# Reading an antibody interface, mutant by mutant

The target is a bacterial 3-keto-disaccharide hydrolase domain-containing protein: MKKCTQVLCLLLALLPLAVRSQSNGWISLFNGKSLEGWQVGENASSFSVENGTIKVAGPRAHLFYVGPVGEHSFKNFEFKAQVMTTPGSNSGIYFHTQYQPDGWPSYGYEVQVNNSHTDWRRTGSLYAVDDVKEVYVKDNEWYTEHIIVRGKHVTIKINDKTVVDFTEPDAVGSSDAKRKISRGTFALQGHDPKSVVYFKDIYVKPLAD

The starting antibody Fv has heavy (HC) and light (LC) chains, each numbered sequentially: VH: EVKLLESGPGLVQPSQTLSLTCTVSGFSVSNYEISWVRQPPGKGLEWIAAINVVGKKTYNSALKSRLSINRDTSKSQVFLKMNSLQTEDTAIYFCTRDEHKQGIVYWGPGTMVTVSS VL: DIQMTQSPPSLSASLGDKVTITCQASQDISGSLAWYQQKPGKAPRQLIRYVSTLDLGTPSRFSGSGSGRDFSFSISNVASEDIASYYCLQLYPLPTFGAGTKLEIK

All structures and binding outcomes here are computed, and none has been checked by experiment.

## 1. HC Val29Ser/Ser30Thr and LC Leu91Tyr

HC Ser30 hydrogen-bonds to the target's Asp176 and touches its Ala177, the LC Leu91 backbone bonds to the target's Trp120, and HC Val29 makes no steady contact. What happens when all three change?

Predicted binding is much weaker. HC Thr30 loses the Asp176 bond. LC Tyr91 packs against Trp120, but LC Ser32 loses its hold there, perhaps crowded out.

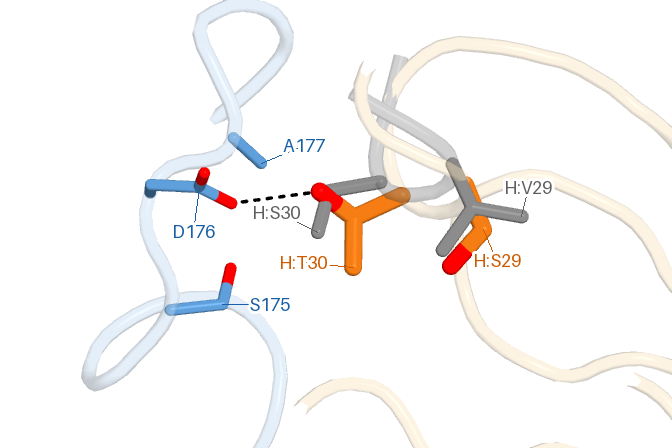
HC Ser30Thr/Val29Ser near target Ser175, Asp176 and Ala177, with old side chains gray, new ones orange and the target blue. Each close-up shows one of several predicted models, with close polar atoms joined by dashes; only those that persist from model to model count as bonds in the text.

## 2. HC Ser30Ala and LC Ser30Val/Pro95Ser

HC Ser30 bonds to the target's Asp176 and LC Ser30 to its Arg122, while LC Pro95 has no lasting partner. How much do those hydroxyls matter?

This mutant is predicted to bind more tightly and becomes the incumbent. HC Ala30 still touches Ala177, and LC Val30 packs against Thr118. New bonds from HC Asn31 and LC Gly31 to the target's backbone may offset those lost.

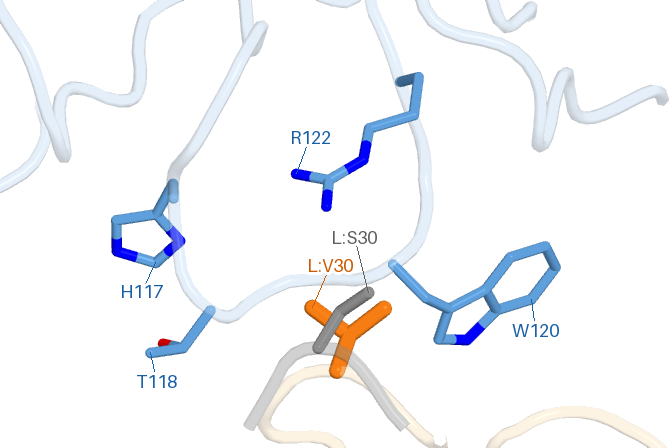
LC Ser30Val with target His117, Thr118, Trp120 and Arg122.

## 3. HC Ala30Met and LC Ser32Thr/Tyr50Arg

HC Ala30 rests on the target's Ala177, LC Ser32 grazes its Thr118 and Trp120, and LC Tyr50 lies against its Asp119. How do more bulk and a positive charge fare?

The mutant is expected to bind far more weakly. LC Arg50 forms a salt bridge with Asp119, and HC Met30 reaches Val172 and Ser175. However, HC Asn31, Val53 and His100 all lose contacts, suggesting a disturbed fit.

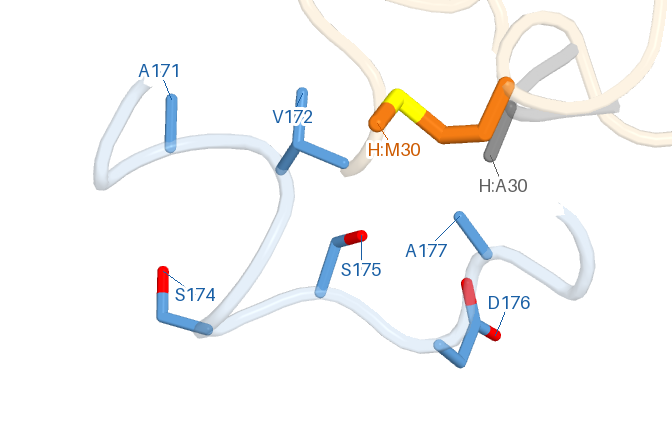
HC Ala30Met with target Val172 and Ser174 through Ala177.

## 4. HC Ala30Met/Gln102Tyr and LC Pro93Ile

HC Ala30 touches the target's Ala177, HC Gln102 brushes its Trp104, and LC Pro93 meets its Trp120 and Lys133. What do larger, more hydrophobic residues do here?

Modelled binding is much weaker. No reliable pose emerges, so contacts cannot explain why.

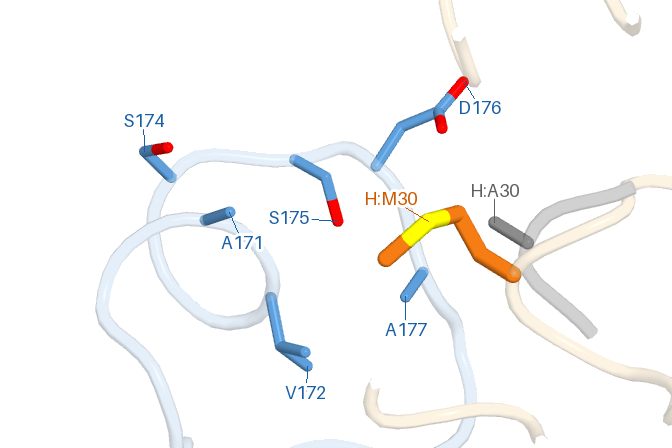
HC Ala30Met with target Val172 and Ser174 through Ala177.

## 5. HC Ala30Thr and LC Val30Asn/Pro93Glu

HC Ala30, LC Val30 and LC Pro93 pack against the target's Ala177, Thr118 and Trp120/Lys133, respectively. What if all become polar?

The prediction is far weaker binding, with no dependable placement on the target. Lost nonpolar packing is only a guess at the cause.

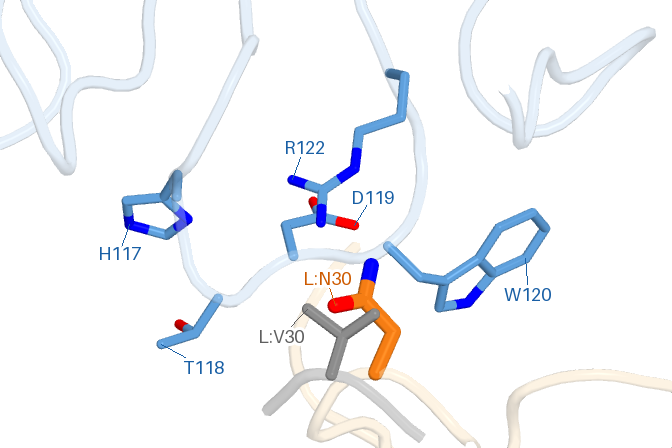
LC Val30Asn with target His117 through Trp120 and Arg122.

## 6. HC Gln102Glu and LC Val51Ala/Leu91Glu

HC Gln102 only skims the target's Trp104, LC Leu91 bonds to its Trp120 through the backbone, and LC Val51 has no steady partner. How does the target take two added acids?

Predicted binding tightens, making this the incumbent. HC Glu102 forms a salt bridge with Arg60 and a hydrogen bond with Trp104, while HC His100 gains bonds to Tyr94 and Glu110. LC Glu91 keeps the backbone bond. The charge pair is a plausible cause, though not tested alone.

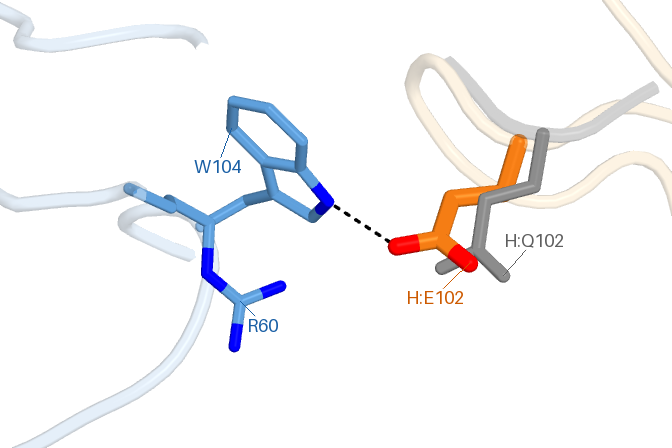
HC Gln102Glu with target Arg60 and Trp104.

## 7. HC Asn31Phe/Val54Tyr/Lys56Leu

HC Asn31 bonds to the target's backbone at Asp176 and Lys178. HC Val54 sits among the target's Tyr109, Val129, Pro169 and Val172, and HC Lys56 grazes Val129. What do two rings and a leucine bring?

Predicted binding is about the same, so the incumbent stays. HC Phe31 packs against Ser106, Tyr107 and Lys178, and HC Tyr54 against Tyr109, Val129 and Arg179. New packing seems to balance the lost bonds.

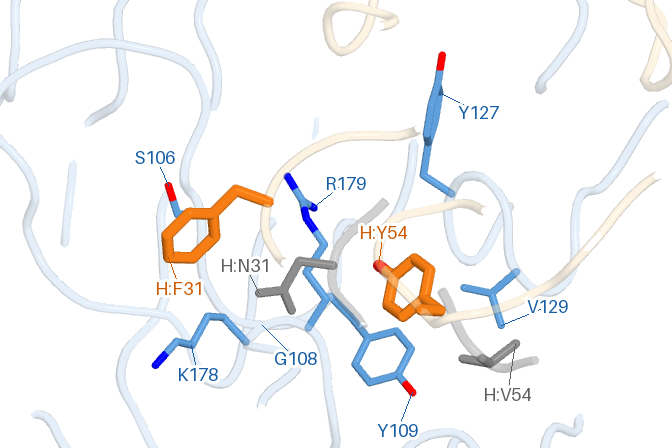
HC Val54Tyr/Asn31Phe with target Ser106, Tyr109, Val129, Lys178 and Arg179.

## 8. LC Ser32Asn/Tyr50Phe/Tyr92Leu

LC Ser32 touches the target's Trp120, LC Tyr50 its His117 and Asp119, and LC Tyr92 its Trp120 and Lys133. What follows from changing all three?

The mutant is predicted to bind more weakly. LC Asn32 bonds to the target's backbone, but LC Phe50 loses His117, LC Leu92 loses Lys133, and HC Lys101 sheds contacts. Those losses probably outweigh the gain.

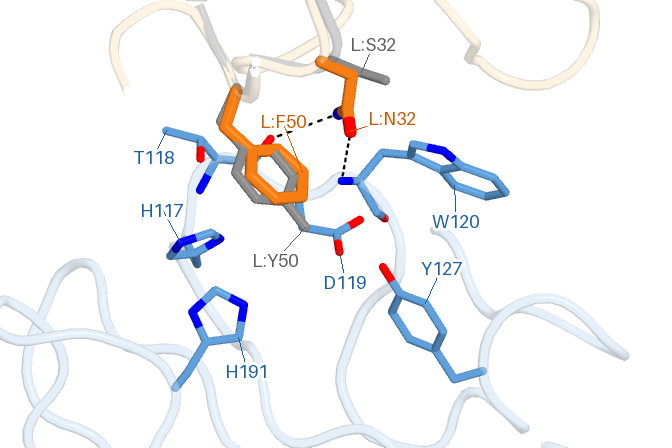
LC Tyr50Phe/Ser32Asn with target His117 through Trp120, Tyr127 and His191.

## 9. HC Ser28Ile/Asn52Arg and LC Gly31Lys

HC Ser28 touches the target's Asp176, while HC Asn52 and LC Gly31 bond to its backbone at Ala128 and Thr118. How do longer side chains fare?

Computed binding weakens. Both backbone bonds disappear, and HC Arg52 lands near the target's Arg121, where like charges may repel.

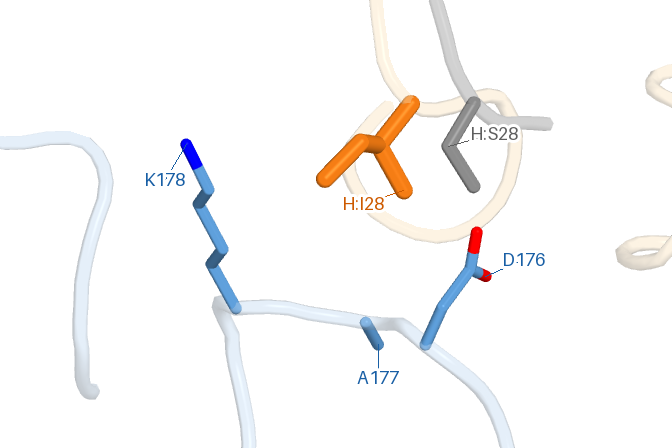
HC Ser28Ile with target Asp176, Ala177 and Lys178.

## 10. HC Ser28Arg/Asn52His and LC Gly31Leu

HC Ser28, HC Asn52 and LC Gly31 still meet the target's Asp176, Ala128 and Thr118. What about different replacements?

This mutant is predicted to bind much more weakly. The same two bonds vanish, and HC Arg28, though bonded to the Asp176 backbone, sits near the positive Lys178. Repulsion may again contribute.

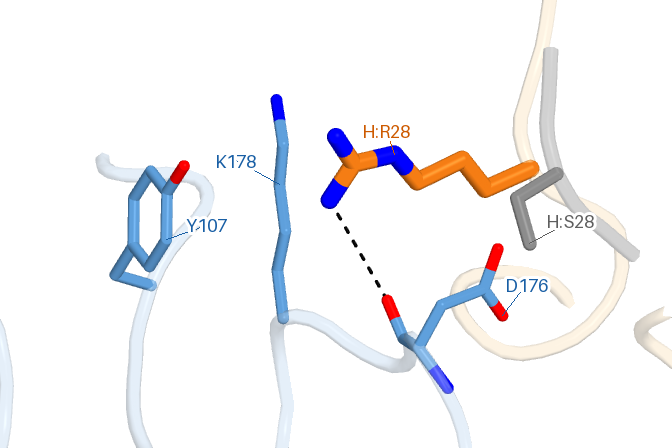
HC Ser28Arg with target Tyr107, Asp176 and Lys178.

## 11. HC Ala30Ser and LC Val30Ser/Glu91Leu/Pro93Glu

HC Ala30 touches the target's Ala177, LC Val30 its Thr118 and Trp120, and LC Glu91 and Pro93 also meet Trp120. What do three reversions and a relocated acid do?

Expected binding is far weaker, although both serines form hydrogen bonds and LC Glu93 pairs with the target's Lys133. Exposed polar contacts compete with water and may not repay the packing lost on Trp120.

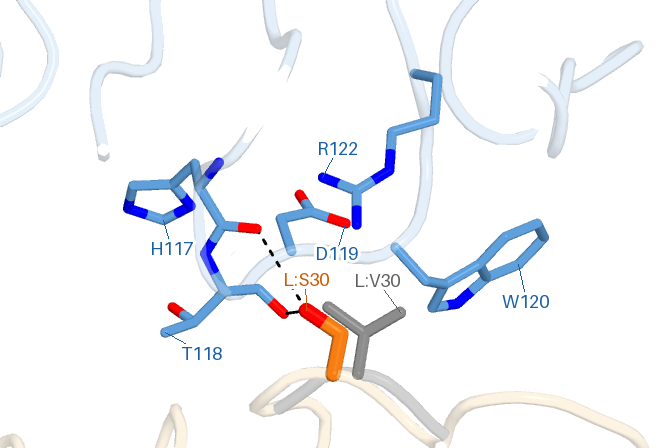
LC Val30Ser with target His117 through Trp120 and Arg122.

## 12. HC Glu102Gln and LC Val30Ser/Glu91Leu/Pro93Glu

HC Glu102 holds the target's Arg60 and Trp104, and the three LC residues border its Trp120. What if those LC changes accompany a neutral HC 102?

Binding is predicted to be much weaker, and no trustworthy pose is found. The LC trio shared with mutant 11 is suspect, so the missing charge cannot be singled out.

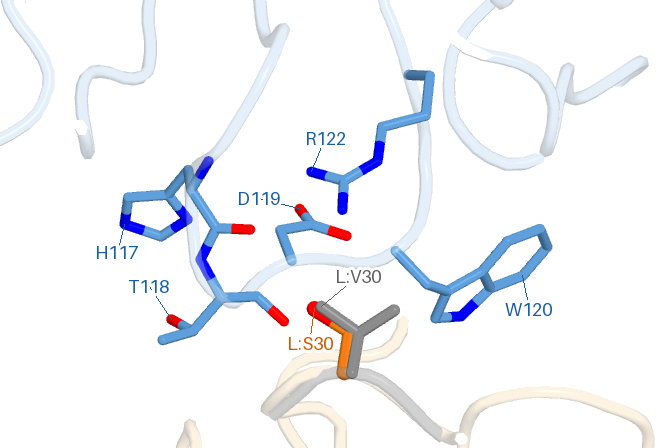
LC Val30Ser, overlaid on the incumbent's pose, with target His117 through Trp120 and Arg122.

## 13. HC Asn31Asp/Asn52Asp/Val54Leu and LC Val30Thr

Both HC asparagines bond to the target's backbone, HC Val54 packs around its Val129, and LC Val30 meets its Thr118 and Trp120. How do close chemical relatives compare?

Predicted binding is essentially unchanged, and the incumbent remains. HC Asp31 bonds to the backbone of Lys178 and Arg179, HC Leu54 reaches Phe166, and LC Thr30 bonds to the Thr118 backbone. HC Asp52 loses Ala128, so that bond appears dispensable here.

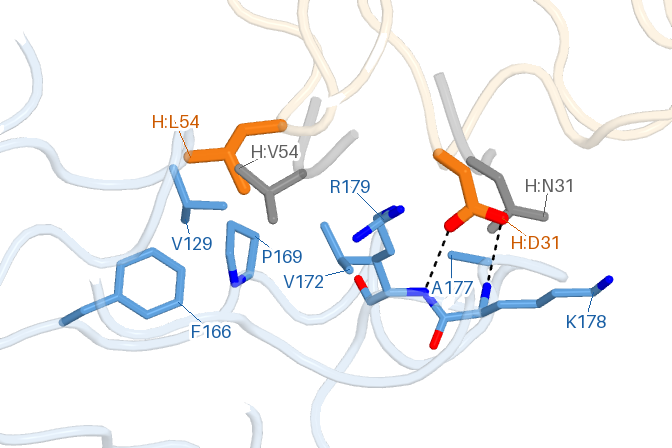
HC Val54Leu/Asn31Asp with target Val129, Phe166, Pro169, Val172 and Ala177 through Arg179.

## 14. HC Val29Pro/Asp98Thr and LC Pro93Ser/Leu94Ser

Of these four, only LC Pro93 steadily touches the target, at Trp120. What comes of changes mostly outside the contact surface?

The mutant is predicted to bind more tightly and becomes the incumbent. None of the new residues makes steady contact, so contacts do not explain the gain. Altered loop shape is one possibility.

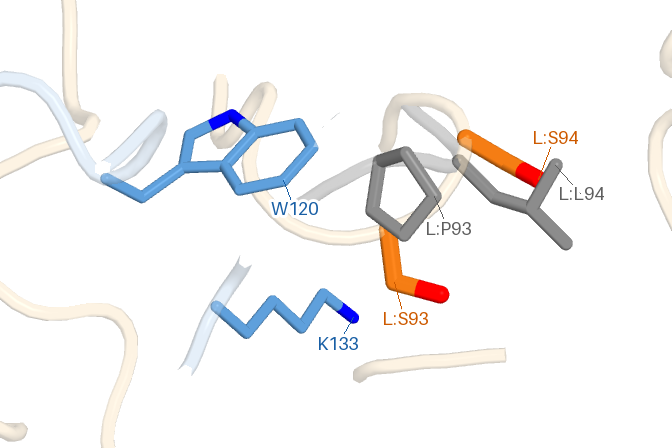
LC Pro93Ser/Leu94Ser with target Trp120 and Lys133.

## What the predictions favor

The best design carries the changes of mutants 2, 6 and 14 and is predicted to bind much more tightly than the start: VH: EVKLLESGPGLVQPSQTLSLTCTVSGFSPANYEISWVRQPPGKGLEWIAAINVVGKKTYNSALKSRLSINRDTSKSQVFLKMNSLQTEDTAIYFCTRTEHKEGIVYWGPGTMVTVSS VL: DIQMTQSPPSLSASLGDKVTITCQASQDIVGSLAWYQQKPGKAPRQLIRYASTLDLGTPSRFSGSGSGRDFSFSISNVASEDIASYYCLQEYSSSTFGAGTKLEIK

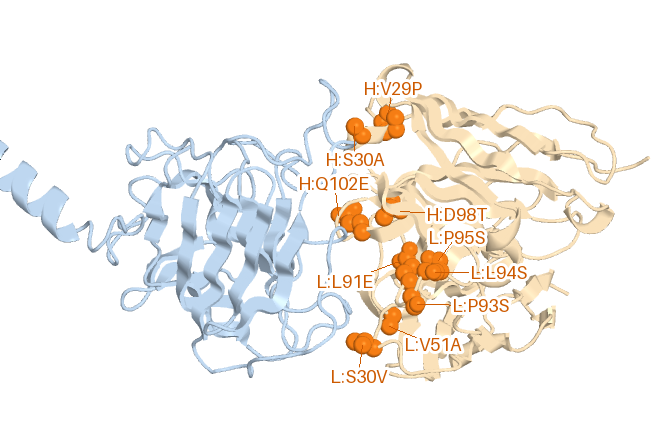
The whole final complex, with the target pale blue, the binder pale orange and side chains that differ from the start as orange spheres.

In the confidently modelled interface, HC His100 and Lys101, never varied, pack against the target's Trp104 and Tyr127 and engage its Glu110. Beside them, the predictions favor an acid at HC 102, facing Arg60. They also favor small alanine at HC 30 and a hydrophobic residue at HC 54, near the target's Val129. HC 31 tolerates varied chemistry.

Around the target's His117 to Trp120, the favored LC has valine or threonine at 30, glycine at 31, serine at 32, glutamate at 91 and tyrosines at 50 and 92.

The predictions discourage arginine near the target's Arg121 or Lys178, larger residues at HC 30 or LC 31, and glutamate or isoleucine at LC 93. Because changes always came in groups, each preference remains an inference.